Researcher: An arginine in a loop, near a helix with exposed hydrophobic side chains, marks this site on the fructose-specific EIIB component of the Bacillus subtilis PTS system.

The target sequence is: MMNIVLARIDDRFIHGQILTRWIKVHAADRIIVVSDDIAQDEMRKTLILSVAPSNVKASAVSVSKMAKAFHSPRYEGVTAMLLFENPSDIVSLIEAGVPIKTVNVGGMRFENHRRQITKSVSVTEQDIKAFETLSDKGVKLELRQLPSDASEDFVQILRNVTK

The starting design, a 68-residue minibinder, is: GMSEYMKLFLEYGKVLDKAIEKGADADKTYPIFWTQVKIANKLPPKEKKEAGEILLKQAKELFEKAAQ

The predicted pose of the binder on its target:
């Protein structure tokens, strides 16, 4: 099975030094953007992947295609960082049989009509439900922009703001 | 001539270019950029190709904040 070394929510996806620092820490072979919406949008997909570092393979796939790839013997021993734009796609991926134990919440800040939770994270009601579902499934949610930053308990932060 | 969506696309592009030039952060630049992408998806094929080239150049400027 594929070795998932990071599952990160960052709606800026592949951006410069932030992602490069995470790749270096985890020694990832590839970056996989997992989003049903992006997988259907060839222009967004092309633009997001165009800025991937040259030393790492990058792709964008649907949740179902990611689940198939995870279980495929063709990817045995491959290390991957997964990037998501929302927590709902992570819930779907876990329900499709891909074990995710920790989610790094990096950024969710470029949508109108969102409720601000932290400087870097704003959410819809659907996002809140998905984060609670992840927590109920035993997934650890950490707020952390850079590997050098302190890890913060995102579920506690979310509940304090939304109570 | 130029379609109405192409005119709107180019206007958003001017706003984005000014924002980048002034050093606006991602909270201001990314919504403009992704709005341009949504507009570009509605363009007829010839204009969509042209818009895609513009967007690719802008994406490299916007997403490659690598000097950090």
């Amino acid at each position: 099975m594929m070795n998932i070394v990071l599952a990160r929510i960052d709606d800026r996806f592949i951006h410069g030094q932030i992602l490069t620092r995470w790749i270096k820490v985890h020694a990832a072979d590839r970056i996989i953007v997992v989003s049903d919406d992006i997988a259907q949008d060839e222009m967004r997909k092309t633009l997001i992947l165009s800025v991937a570092p040259s030393n790492v393979k990058a792709s964008a796939v649907s949740v179902s295609k990611m689940a198939k790839a995870f279980h495929s013997p063709r990817y045995e021993g491959v290390t991957a960082m997964l990037l998501f734009e929302n927590p709902s796609d992570i819930v779907s991926l876990i329900e499709a049989g891909v074990p995710i134990k920790t989610v790094n919440v990096g950024g969710m800040r470029f949508e109108n009509h969102r409720r601000q939770i932290t400087k870097s994270v704003s959410v819809t009601e659907q996002d809140i439900k998905a984060f609670e579902t992840l927590s109920d499934k035993g997934v650890k949610l950490e707020l952390r922009q850079l590997p050098s930053d302190a890890s913060e308990d995102f579920v506690q932060i979310l509940r304090n703001v939304t109570k | 001539g130029m379609s109405e969506y192409m005119k709107l696309f180019l206007e958003y592009g001017k706003v984005l270019d000014k924002a980048i030039e002034k050093g606006a952060d991602a909270d201001k630049t990314y919504p403009i950029f992704w709005t341009q992408v949504k507009i570009a998806n509605k363009l007829p094929p010839k204009e969509k190709k042209e818009a895609g080239e513009i967007l690719l150049k802008q994406a490299k400027e916007l997403f490659e904040k690598a000097a950090q």

How do the two meet?

Modeller: Every structure and binding outcome here is a computed prediction, not a measurement. The binder's second helix reaches target loop residues R12, D41, R109 and F110, and joins the third helix in covering the target's M43, L47, I48 and V51. Each round is compared with the baseline, the best design so far.

Researcher: Does the binder mutation Y30N make binding stronger or weaker?

Modeller: Neither; it is predicted to be about equal. The tyrosine, on the second helix, rests against target R12 and F110. Asparagine instead touches target I14 and hydrogen-bonds to H15, while binder N41 loses its bond to target D41. Gains and losses may cancel, and the baseline stays.

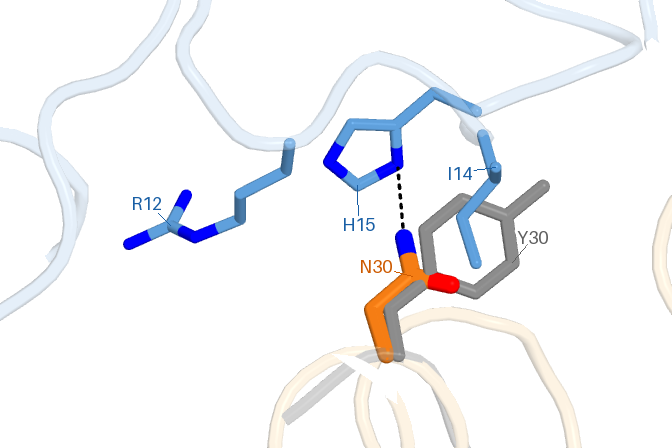
Y30N near target R12, I14 and H15, with the old binder laid onto the new pose, the old side chain gray, the new one orange and target residues blue. The close-ups each come from a single predicted structure, whose polar contacts are dashed; the description keeps to bonds found in a majority of the models.

Researcher: Does the D27V variant bind more tightly or more loosely than the baseline?

Modeller: More loosely, in the prediction. Binder D27, on the second helix, forms a salt bridge with target R109. Valine has no charge to offer the arginine, which may be why no reliable pose emerges. The aspartate stays.

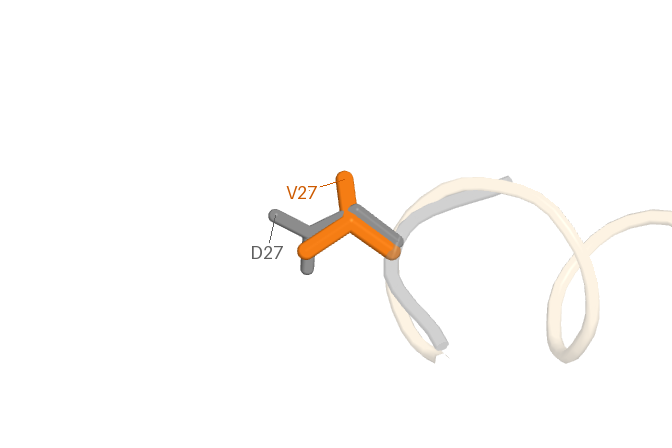
D27V, with the old binder laid onto the new pose and no target residue near enough to draw.

Researcher: Any binding penalty from A26P/Y30N?

Modeller: None predicted, and no bonus either. Binder A26, on the second helix, leans on target R12, which proline only grazes. Binder N30 keeps the tyrosine's contact with R12 but gives up target F110. Binder K38 gains a salt bridge to target E111, perhaps offset by approaching the similarly charged R109. Neither mutation is kept.

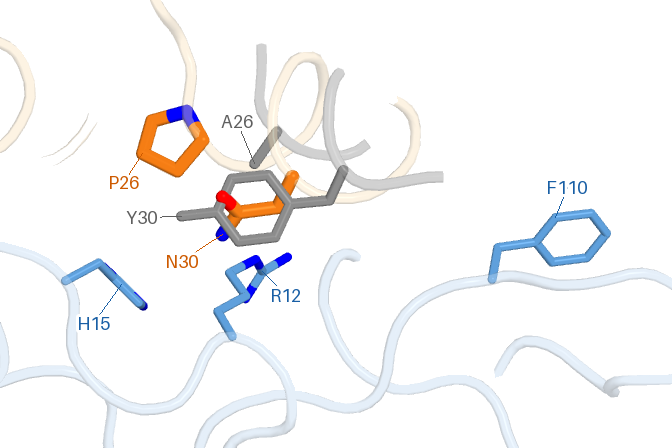
A26P/Y30N with target R12, H15 and F110.

Researcher: Rank F63M against the baseline: which binds more strongly?

Modeller: The baseline is predicted to, so it stands. Binder F63, on the third helix, sits against target V51, and the methionine variant cannot be placed with confidence. A broad, rigid ring may cover that hydrophobic spot better than a flexible chain.

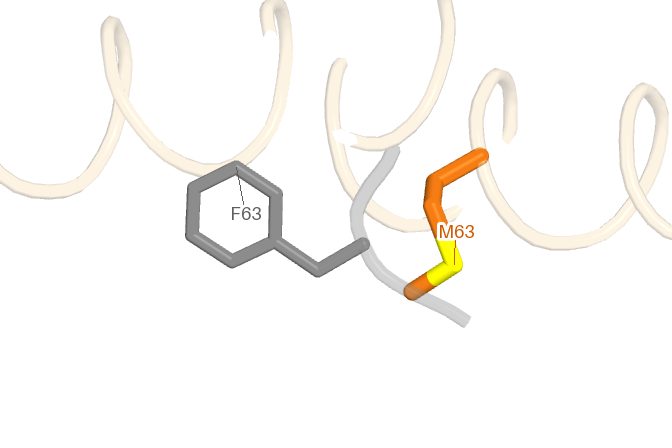
F63M, with the old binder overlaid on the new pose and no target residue within drawing range.

Researcher: Is Y30D harmful or helpful?

Modeller: Slightly harmful to predicted binding, and it is dropped. The ring that meets target R12 and F110 is gone, and the pose becomes uncertain. Since the similarly sized asparagine is tolerated, the charge is a likelier cause than the missing ring, despite the nearby arginine.

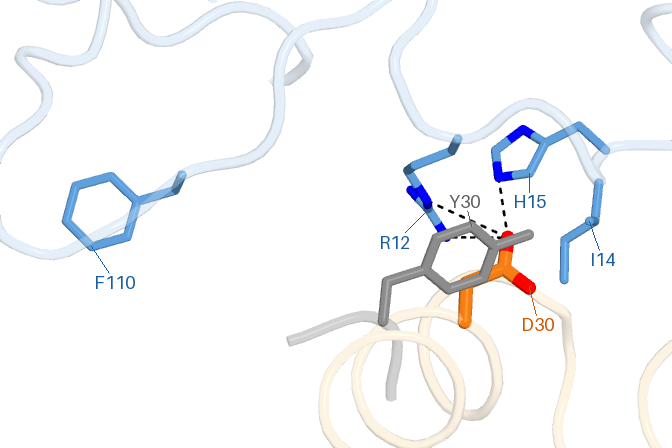
Y30D with target R12, I14, H15 and F110.

Researcher: Which word fits binding with N41Q, stronger or weaker?

Modeller: Stronger, as modelled. On the binder's second helix, asparagine and glutamine both hydrogen-bond to target D41, so the contacts alone don't explain the gain. The extra methylene may let the amide reach its partner more comfortably. N41Q joins the baseline.

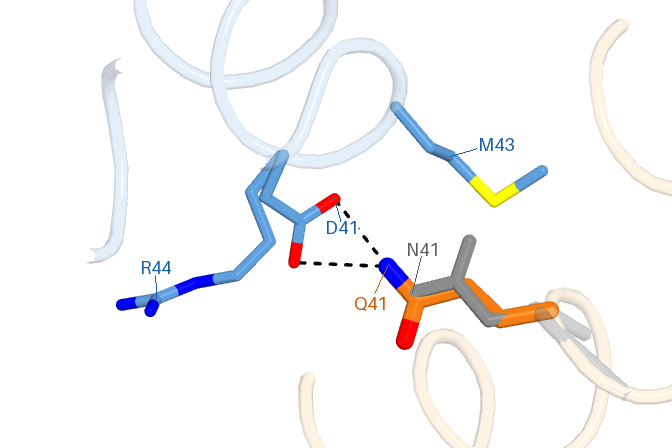
N41Q with target D41, M43 and R44.

Researcher: With T29I, is binding tighter or looser?

Modeller: Far looser, by prediction, so threonine stays. Binder T29, on the second helix, has no lasting contact with the target, and the variant has no trustworthy pose. The contacts offer no explanation, though the bulkier isoleucine might disturb the binder's own packing.

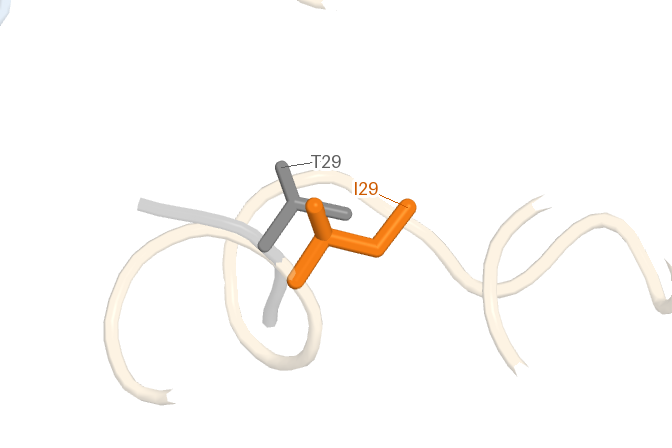
T29I, with no target residue close enough to show.

Researcher: Does Y30N carry a penalty now that the binder has Q41?

Modeller: No computed penalty, and no bonus. Asparagine trades the tyrosine's contacts with target R12 and F110 for packing on I14 and a hydrogen bond to its backbone. The pose shifts, and binder D27 switches its salt bridge from target R109 to R12. It looks like an even exchange, and the baseline is unchanged.

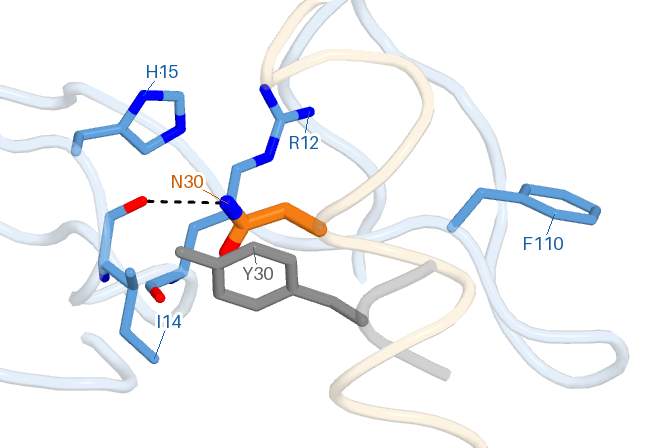
Y30N with target R12, I14, H15 and F110.

Researcher: How does A26P/Y30N rank against this baseline?

Modeller: Their predicted binding looks equivalent. In a shifted pose, binder position 26 moves from target R12 to H15, while binder N30 touches R12 and bonds to the backbone of target I14. Binder D25 and D27 gain salt bridges to target K119 and R12, respectively. Losing the bridge to target R109, and binder W34's contact with target L47, may offset that. The pair is left out.

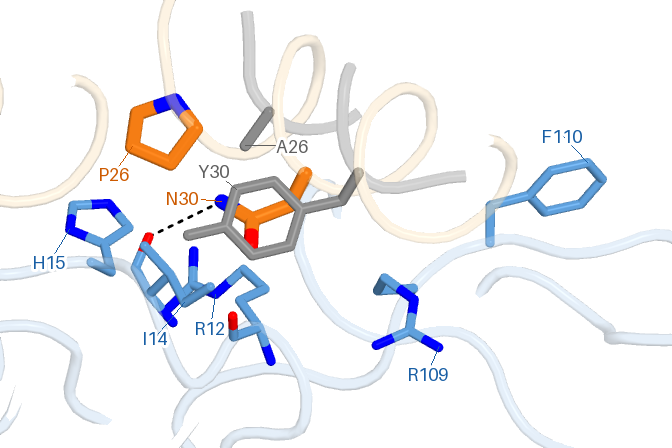
A26P/Y30N with target R12, I14, H15, R109 and F110.

Researcher: Does P31S help or harm?

Modeller: It harms predicted binding greatly and is discarded. Binder P31, on the second helix, lies against target F110, whereas serine finds no steady partner. Binder A26 also loses target R12, and binder D27 swaps target R109 for R12. Proline's nonpolar ring probably suits the aromatic side chain better than a hydroxyl does, and it may also shape the helix.

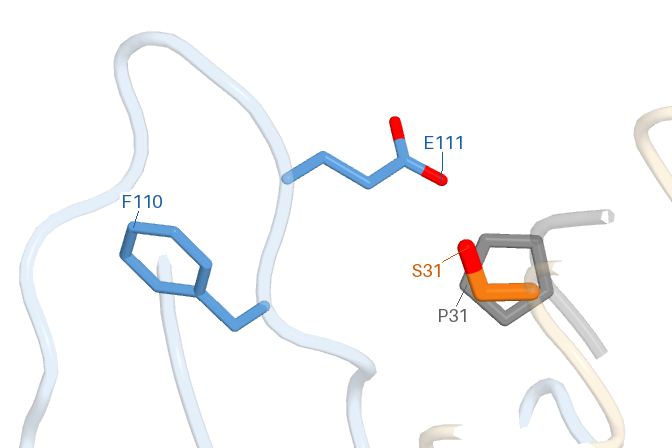
P31S with target F110 and E111.

Researcher: Stronger or weaker with Y30N/G52L?

Modeller: Stronger, the prediction says. Binder G52, on the third helix, makes no steady target contact, but leucine reaches target L47. Binder N30 keeps target R12 and lets go of F110. The pose shifts, pairing binder D27 with target R12 and bringing binder F33 onto target I14. Y30N alone is neutral on this baseline, so the leucine's hydrophobic packing probably supplies the gain, at least alongside asparagine. Both mutations are carried forward.

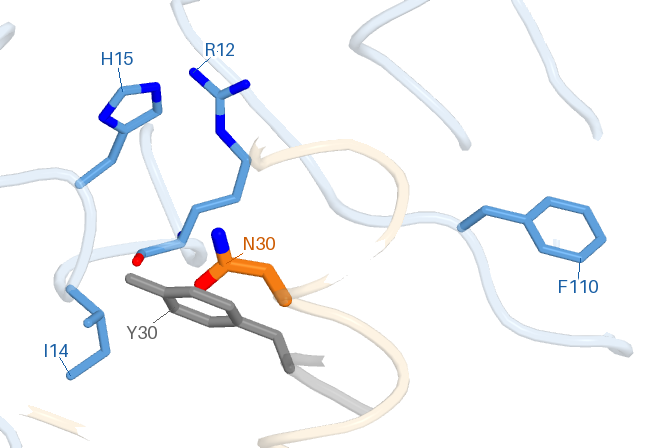
Y30N with target R12, I14, H15 and F110.

Researcher: Does L62M hold the target more tightly or more loosely?

Modeller: More tightly, as computed. Leucine and methionine both contact target I14 from the third helix. With methionine, binder N30 also bonds to the I14 backbone, and binder W34 adds contacts with target F13 and R44. The unbranched chain may let the target loop settle closer. L62M enters the baseline.

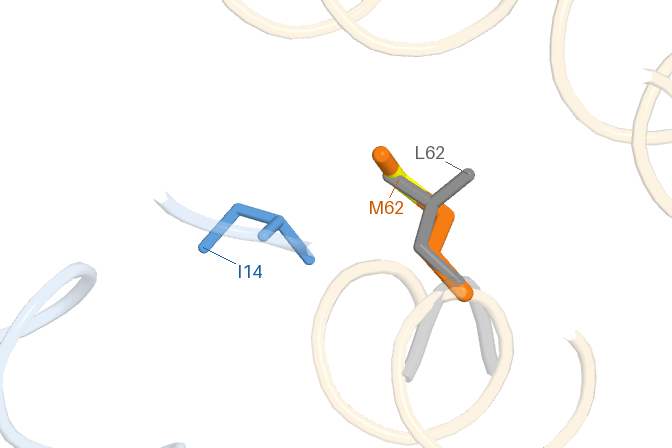
L62M with target I14.

Researcher: Any penalty from D27V/L52I?

Modeller: Yes, a large predicted one, and neither is kept. Binder D27 now forms salt bridges with target R12 and K119 and hydrogen-bonds to S120, while binder L52 meets target L47. The variant has no dependable pose. Valine cannot make those polar bonds and already hurts alone in the starting design, but isoleucine's different branching may contribute too.

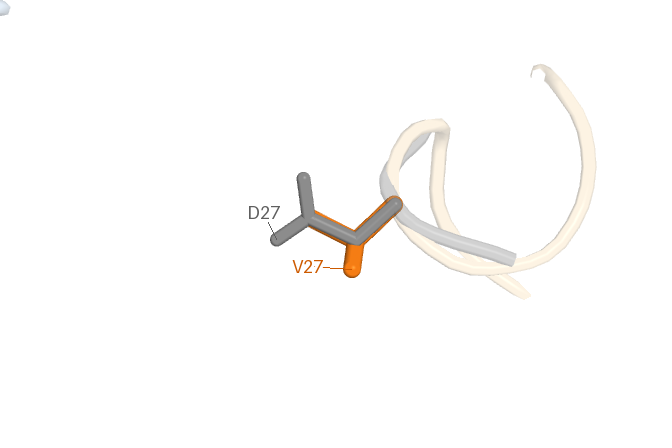
D27V, with the old binder superposed on the new pose and no target residue near enough to draw.

Researcher: Which binds more strongly, A66Q or the baseline?

Modeller: Neither; they are modelled as about equal. Binder A66, on the third helix, touches target H15. Glutamine keeps that contact and adds hydrogen bonds to the backbone of target G16 and Q17. These may only repay the cost of taking polar groups out of water. Alanine stays.

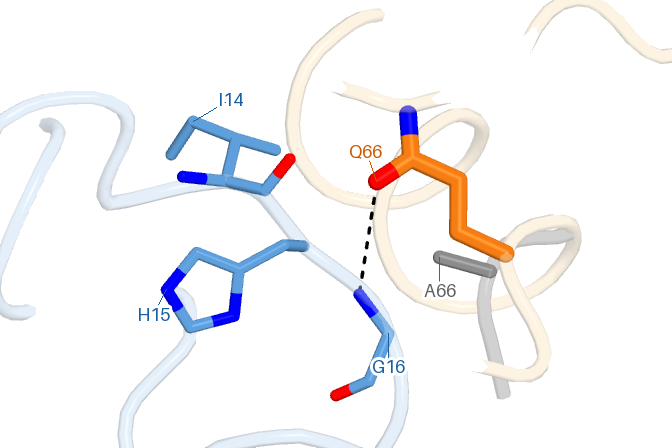
A66Q with target I14, H15 and G16.

Researcher: Is D25Q harmful or helpful?

Modeller: Very harmful to predicted binding. Binder D25, in a loop, forms a salt bridge with target K119, and neutral glutamine holds no steady contact. Binder D27 also loses target K119 and S120, suggesting that the two aspartates anchor this edge together. New packing along the third helix apparently cannot compensate, and the baseline stands.

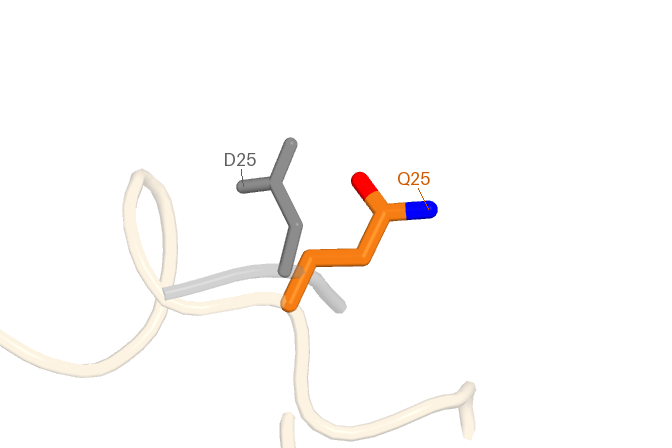
D25Q, with the old binder laid onto the new pose and no target residue close enough to show.

Researcher: Which design is best overall?

Modeller: The one carrying Y30N/N41Q/G52L/L62M, which has a confidently modelled interface and is predicted to bind far better than the start.

Its sequence is: GMSEYMKLFLEYGKVLDKAIEKGADADKTNPIFWTQVKIAQKLPPKEKKEALEILLKQAKEMFEKAAQ

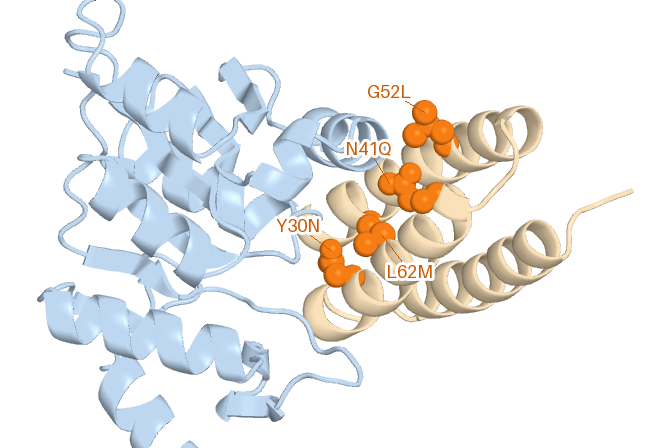
The whole final complex, with the target pale blue, the binder pale orange and the side chains that differ from the start as orange spheres.

Researcher: What does this target want from a binder?

Modeller: The predictions favor a hydrophobic centre with polar anchors around it. Binder F33, V37, L52, L55 and L56 gather on target L47, binder W34 lies between target F13, I14, R44 and I48, and binder M62 and the aromatic F63 cover target I14 and V51. At the edges, they favor acidic side chains at binder 25 and 27, facing target K119 and R12, and glutamine at 41, facing target D41. Binder position 30 accepts tyrosine or asparagine, with aspartate slightly less suitable.

They argue against neutralizing either acidic anchor, replacing the ring at binder 63 with methionine, or introducing T29I or P31S. Extra hydrogen bonds alone, as with A66Q, need not improve predicted binding.